Student: The target is a bacterial 3-hydroxyanthranilate 3,4-dioxygenase: MLVTGNIFDQFNAITEYWSPKVVADVNDEYVKLAKFKGELMWHDHGQEDEMFFVIKGSFDLHLEDEVITLSEGDFYVVKKGIKHKPVAKEECFVMLIEKKETKHTGNKVSSHTKSIEEQLN

The starting binder is a nanobody: QWQLVESGGGLVQAGGSLRLSCTASGFTFSDNGMGWYRQTAGNEREWVAFIYTSGSTDYADSVKGRFTISRDNAKNTVYLQMNSLKPEDTAVYYCAAQGYEDGWWGNYWGQGTPVTVSS

Structure prediction before any mutation:
Amino acid sequence: MLVTGNIFDQFNAITEYWSPKVVADVNDEYVKLAKFKGELMWHDHGQEDEMFFVIKGSFDLHLEDEVITLSEGDFYVVKKGIKHKPVAKEECFVMLIEKKETKHTGNKVSSHTKSIEEQLN
Amino acid sequence: QWQLVESGGGLVQAGGSLRLSCTASGFTFSDNGMGWYRQTAGNEREWVAFIYTSGSTDYADSVKGRFTISRDNAKNTVYLQMNSLKPEDTAVYYCAAQGYEDGWWGNYWGQGTPVTVSS
Repeated sequence: MLVTGNIFDQFNAITEYWSPKVVADVNDEYVKLAKFKGELMWHDHGQEDEMFFVIKGSFDLHLEDEVITLSEGDFYVVKKGIKHKPVAKEECFVMLIEKKETKHTGNKVSSHTKSIEEQLN
Repeated sequence: QWQLVESGGGLVQAGGSLRLSCTASGFTFSDNGMGWYRQTAGNEREWVAFIYTSGSTDYADSVKGRFTISRDNAKNTVYLQMNSLKPEDTAVYYCAAQGYEDGWWGNYWGQGTPVTVSS
């Protein structure tokens, strides 16, 4: 976890879209960075609010009743339980702020490729 | 559970063509955007192409005009037609779906299909 840093240096280390990186924490909140391009599935966060803060570019945040376009400098707080779908037609750099969970971050390998943990069991 | 299985990789001469396929199950395929990525040894995975649920497509600059992504929702399959292949296109190609699990979102990957383009 960083106490100080430059978010653009941190974004430069991110090579994969839709892959959040935890860079810092404040109290019980994580600060995460992600690059968006494409379309994430509809989902909600049952246990935490999530702030989207656009650092560079833009994306559309689809909600059940509306679509909100977020551009550089815009933020939006999705309250827990609210279904949403981010759609980015062009590359977008996003900071996320949300409370800490005991869940891990990262990409998942499909069931056709077993994780090391699955192979040892 | 999400399953993604790539096929169609192989050895091809420069200037040739290959068609990759990725069959998906365990989720509602027509409700998900699908993508292709590639990875060379010692490097991070690189985005190649994306197809939205609307049918719209987008491509990395390095492959525009040469590669075409398409989908067949009836077969739960996404395709990558690769034309005018170059030695620098040599990589393991992965299809991906962007999903959500246990409070975290990210990519679900297939096992990959290797493509070798000889000069």

Where do they meet?

Tutor: Every structure and binding outcome here is computed, not measured. Numbering runs sequentially along each chain, without an antibody scheme. The binder's CDR2 lies against target K37, G38 and E39, with binder D58 forming a salt bridge to K37. In CDR3, Y100 rests on target M41, H43 and H45, while W105 sits in a largely hydrophobic pocket including target W18, P20, F36, L40 and L96. Binder N107 and framework residues meet target T15 to Y17.

Student: Does D58Y/Y100V/E101D improve binding?

Tutor: No, predicted binding is far worse. The variant gives up the salt bridge to target K37 and binder Y100's hydrogen bonds to target H45 and the D44 backbone; binder E101 has no stable contact to lose. Those losses may matter, but no reliable pose emerges to show what the new side chains do. The starting design remains the baseline.

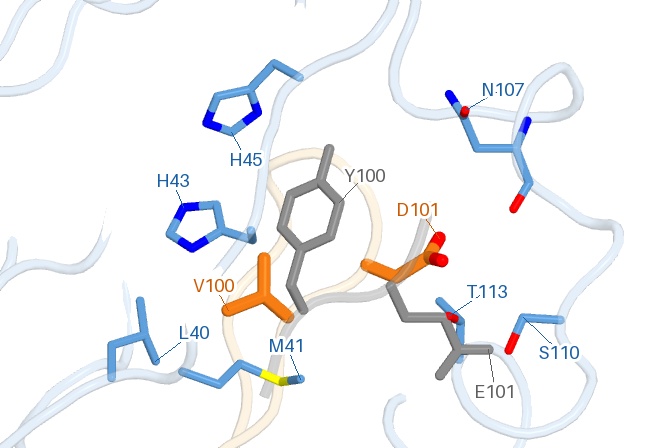
Binder Y100V and E101D near target L40, M41, H43 and H45, with old side chains gray, new ones orange and target residues blue. Dashes in these pictures mark polar contacts in a single prediction; the text goes by what most predictions agree on, which may be fewer bonds.

Student: Any binding penalty from Y52H/G99L/Y100V?

Tutor: None; it's a predicted bonus, and this becomes the baseline. Binder H52 keeps target G38 and E39, loses V87, and hydrogen-bonds to the backbone of E39 instead of A88. V100 trades tyrosine's hydrogen bonds for a place against target L40, M41 and H43, a patch that plausibly suits a small hydrophobic residue. L99 makes no stable contact where glycine grazes target L40 and M41. The pose also shifts and binder W2 leaves target M41, so no single substitution earns the credit.

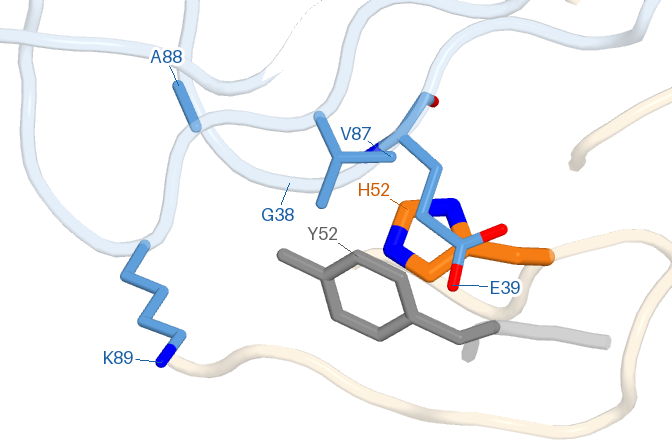
Binder Y52H with target G38, E39, V87 and A88.

Student: Tell me whether H52Y/E101D improves affinity.

Tutor: No, predicted affinity is steady. The larger tyrosine adds target V87 and K89 and moves the backbone hydrogen bond from target E39 to A88, perhaps an even exchange. Neither acidic residue at binder 101 holds a contact. The baseline keeps H52 and E101.

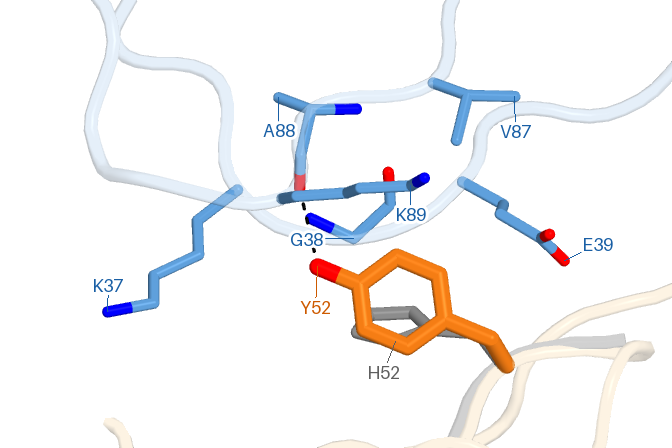
Binder H52Y near target G38, E39, V87 and A88, with the old binder laid onto the new pose.

Student: Is D58Y/E101D an upgrade over the baseline?

Tutor: No, it's a large predicted downgrade. In the baseline, D58 only brushes target G38 and binder E101 has no steady partner, so there is little to lose. The variant cannot be placed with confidence, and the contacts don't explain why.

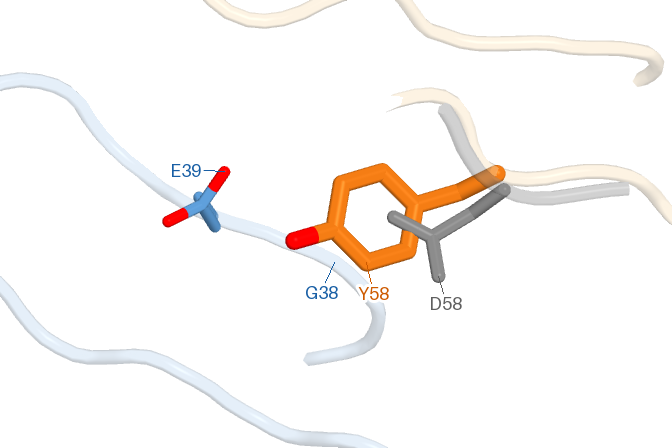
Binder D58Y with target G38 and E39.

Student: Is Q98F/V100M likely to hurt the interaction?

Tutor: Yes, it's predicted to hurt badly, leaving no dependable pose. Binder Q98 and V100 both lean on target L40, with V100 also against M41 and H43. Phenylalanine and methionine are hydrophobic, but their extra bulk may crowd that shared surface.

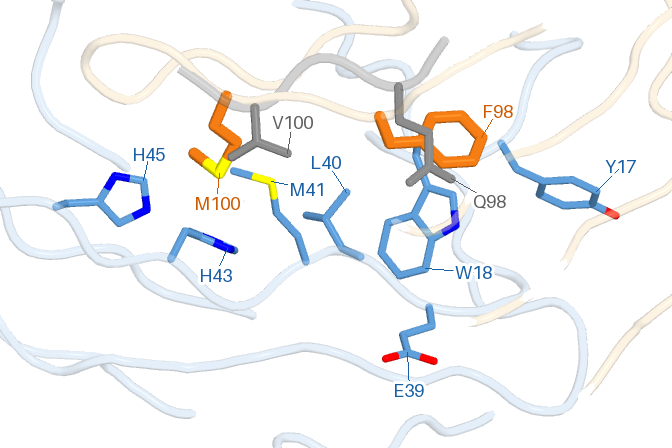
Binder Q98F and V100M with target W18, L40, M41 and H43.

Student: Does F50E/D102Y improve binding?

Tutor: No, modelled binding is much worse and the pose is uncertain. Binder F50 lies against target Y17 and W18, and glutamate would put a charge beside those aromatic rings, a plausible cost. D102 only skims target D44 to G46 and E101, though a bulky tyrosine there could contribute too.

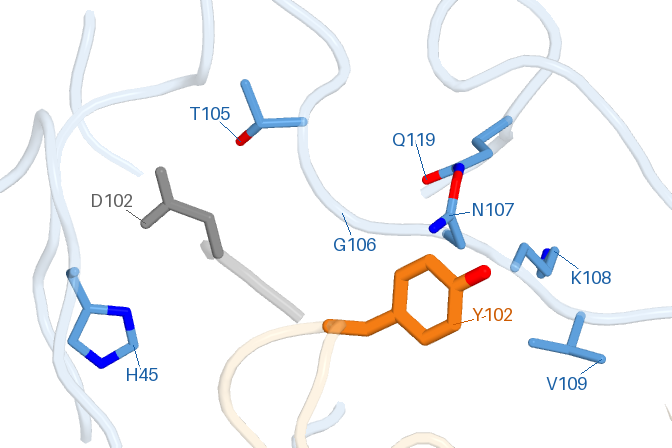
Binder D102Y near target H45, T105 and G106, with the variant laid onto the baseline pose.

Student: Any binding penalty from H52Y/D58Y?

Tutor: None; it's a large predicted bonus, and both substitutions join the baseline. Where D58 only brushes target G38, Y58 packs against G38 and E39 and hydrogen-bonds to E39. Y52 keeps histidine's contacts, including the bond to the E39 backbone. Elsewhere, binder F50 gains target K37, and binder E101 gains target T113.

Tyrosine seems suited here because its ring can lie over a glycine while its hydroxyl donates a hydrogen bond. Context matters, however: the D58Y/Y100V/E101D variant also has both tyrosines, differs only at binder 99 and 101, and fares poorly.

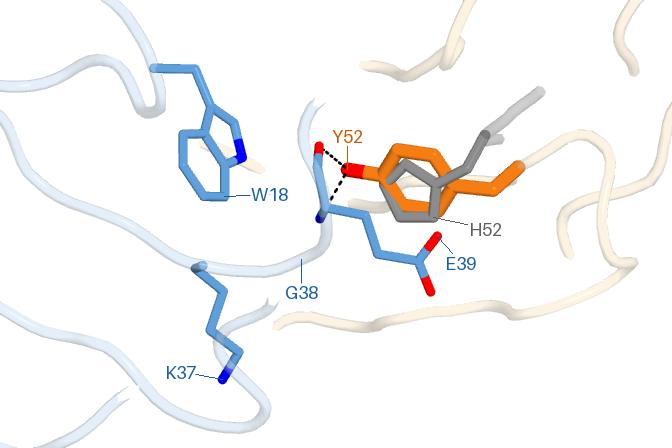
Binder H52Y with target W18, K37, G38 and E39.

Student: Can you say whether D31A/Q98Y/V100T improves affinity?

Tutor: No, computed affinity drops sharply. Binder D31 grazes target M41, and Q98 now only grazes target W18 and E39 to M41. Threonine matches V100's shape but brings a hydroxyl to target L40 and M41, while tyrosine at 98 may crowd them. Without a trustworthy pose, both explanations are tentative.

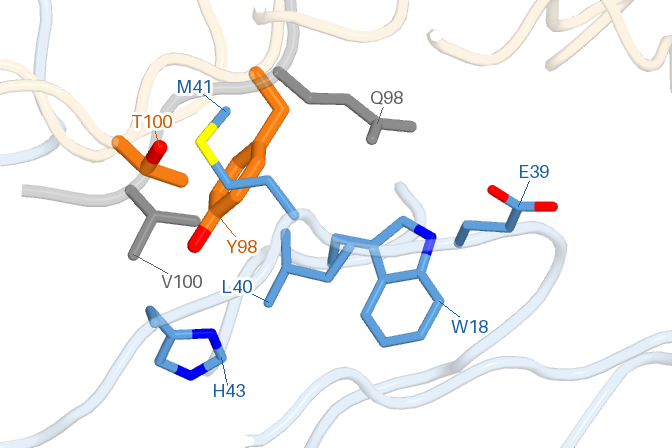
Binder Q98Y and V100T near target W18, L40, M41 and H43, with the variant laid onto the baseline pose.

Student: Is Y52I/Y58F an upgrade over the baseline?

Tutor: No, it's a steep predicted downgrade. I52 still touches target G38 and E39 but lacks the backbone hydrogen bond. F58, with no hydroxyl, loses its bond to E39 and lies on target K89 instead. Binder T53 picks up bonds to E39, but binder S56 loses its own, W105 loses target H43, and binder N107 loses its bond to target E16. This suggests that the tyrosines help position the wider interface, although their roles aren't separated.

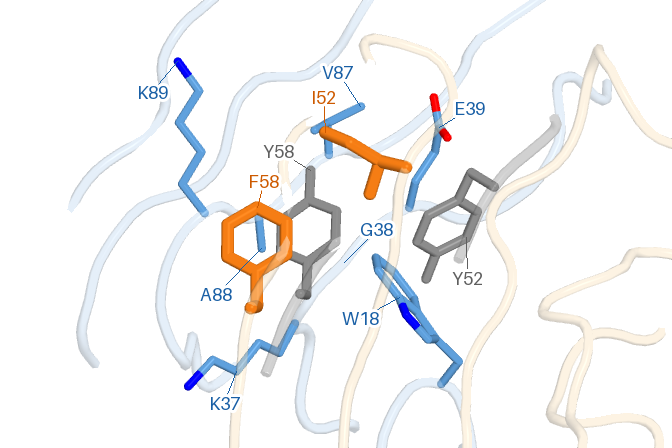
Binder Y52I and Y58F with target G38, E39 and K89.

Student: Is L99E/W104G likely to hurt the interaction?

Tutor: Yes, the prediction is much weaker binding, with no settled pose. Binder L99 lightly touches target H112 and T113, while W104 rests on target Q119. Glycine removes that ring and may loosen CDR3, and glutamate adds charge to an already acidic loop. Either could be responsible.

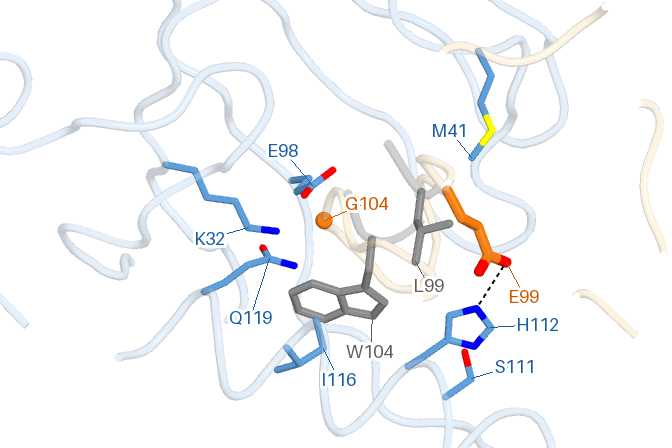
Binder L99E and W104G with target S111, H112 and Q119.

Student: Does F50S/S54V/Y58D improve binding?

Tutor: No, it's expected to make binding far worse, and no clear pose emerges. Serine removes the ring that meets target Y17 and K37. Aspartate at 58 replaces a hydrogen-bond partner of target E39 with a like charge, which could repel it. Binder S54 only skims E39, so valine's part is unclear.

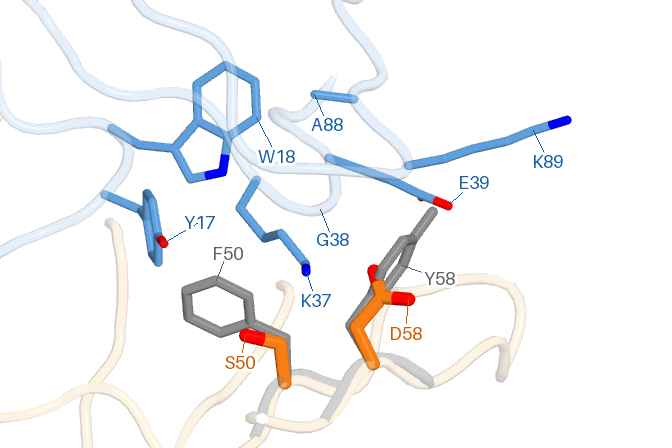
Binder F50S and Y58D near target Y17, K37, G38 and E39, with the variant laid onto the baseline pose.

Student: Any binding penalty from G103D/W104P?

Tutor: Yes, a heavy predicted penalty. Binder G103 just reaches target H45 and E98, so aspartate could bring two negative charges together. Proline removes the ring lying on target Q119. Both substitutions also restrict the backbone and might reshape CDR3, though there is no reliable pose to check.

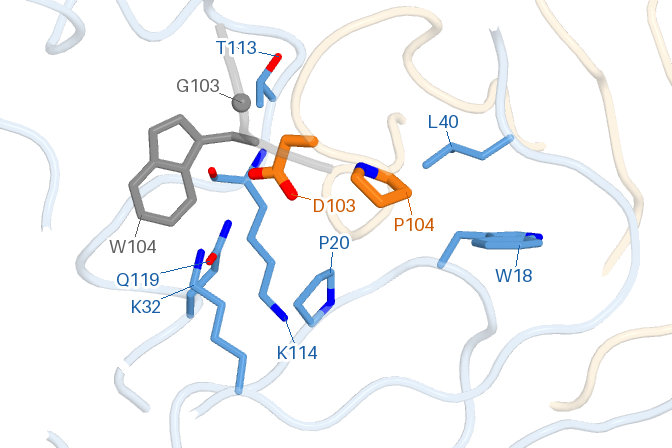
Binder G103D and W104P near target T113, K114 and Q119, with the variant laid onto the baseline pose.

Student: Tell me whether Y52F/V100K/Y108N improves affinity.

Tutor: No, predicted affinity falls steeply and the placement becomes uncertain. Lysine brings a long, charged side chain to valine's spot on target L40, M41 and H43, probably a poor match. Phenylalanine lacks the hydroxyl that presumably bonds binder Y52 to the target E39 backbone. Binder Y108 has only glancing contact with target S111 and H112.

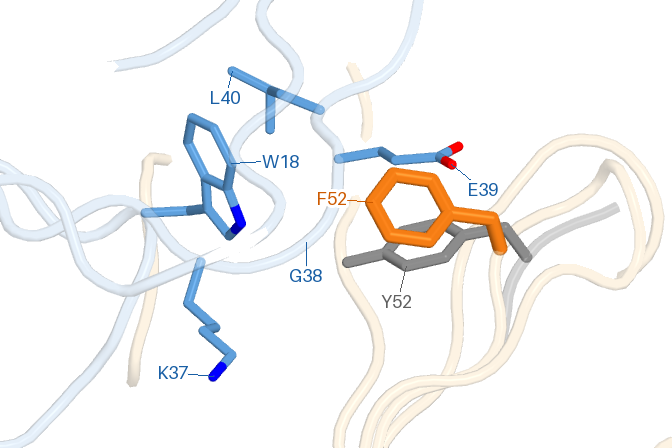
Binder Y52F near target G38, E39 and L40, with the variant laid onto the baseline pose.

Student: Is D31Y/G103T/Y108N an upgrade over the baseline?

Tutor: No, it's a major computed downgrade, without a credible pose. All three positions are peripheral: D31 grazes target M41, G103 target H45 and E98, and Y108 target S111 and H112. Such light contacts don't explain the result; altered loop shape is one possibility.

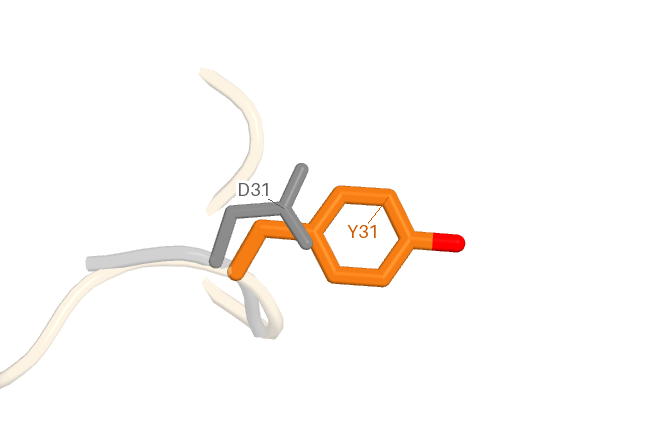
Binder D31Y, with the variant laid onto the baseline pose and no target residue close enough to draw.

Student: Is W104P/W105F likely to hurt the interaction?

Tutor: Yes, it's expected to hurt greatly. Binder W105 nestles among target W18, P20, F36, L40, H43, F52 and L96, a pocket that phenylalanine may underfill. But W104P removes the ring on target Q119 and also appears in another poor variant. With no firm pose, W105F can't be blamed alone.

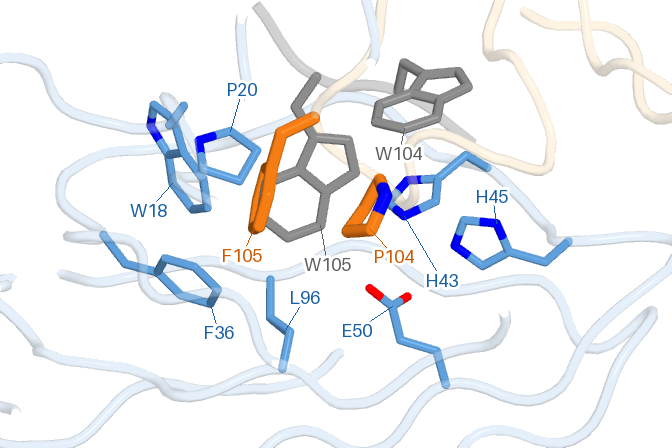
Binder W104P and W105F with target W18, P20, F36, H43 and L96.

Student: Does Y58D/W104S/N107L improve binding?

Tutor: No, predicted binding is far worse, with the pose unresolved. The variant removes the rings that meet target G38, E39 and Q119, and leucine's side chain cannot hydrogen-bond to target E16, binder N107's partner. Losses at these separate patches may add up.

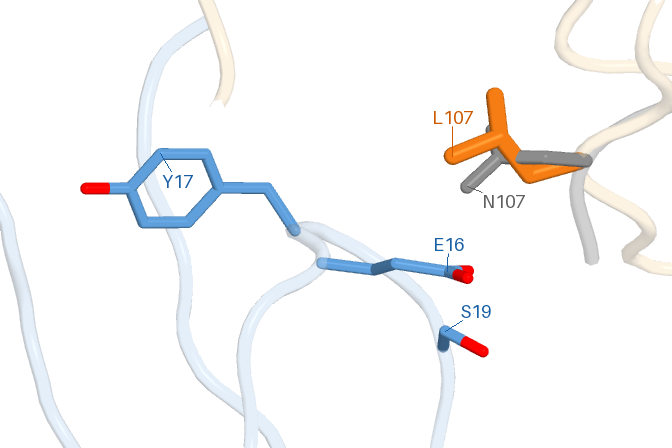
Binder N107L near target E16, Y17 and S19, with the variant laid onto the baseline pose.

Student: Which design comes out best overall?

Tutor: The baseline reached with H52Y/D58Y, which has a confidently modelled interface and far better predicted binding than the start. Position 52 returns to tyrosine, so the net change is D58Y/G99L/Y100V.

Its sequence is: QWQLVESGGGLVQAGGSLRLSCTASGFTFSDNGMGWYRQTAGNEREWVAFIYTSGSTYYADSVKGRFTISRDNAKNTVYLQMNSLKPEDTAVYYCAAQLVEDGWWGNYWGQGTPVTVSS

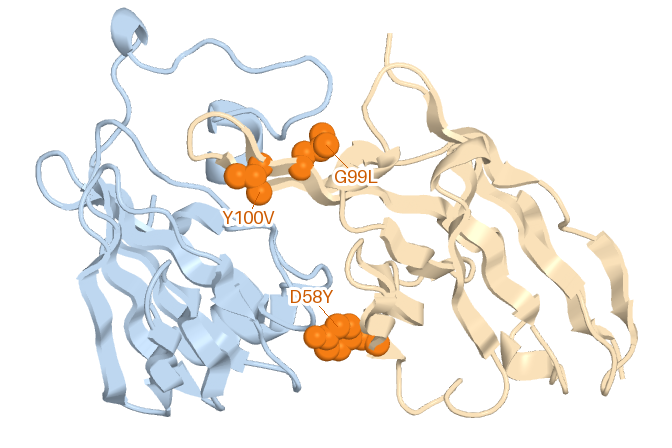
The final complex, with the target pale blue, the binder pale orange and side chains that differ from the start as orange spheres.

Student: What does this target want from a binder?

Tutor: In CDR2, the predictions favor tyrosines at 52 and 58, covering target G38 and joining binder S56 in hydrogen bonds to target E39. Aromatic binder W47 and F50 cover target Y17 and K37. In CDR3, they favor a small hydrophobic residue at 100 against target L40, M41 and H43, tryptophan at 105 in the hydrophobic pocket, tryptophan at 104 on target Q119, and a hydrogen-bond donor at 107 for target E16.

They disfavor variants that strip the tyrosine hydroxyls, put charge at binder 50 or 100, add a ring at 98, or replace G103 or W104. Because these substitutions all come in combinations, each preference is an inference that may depend on its neighbours.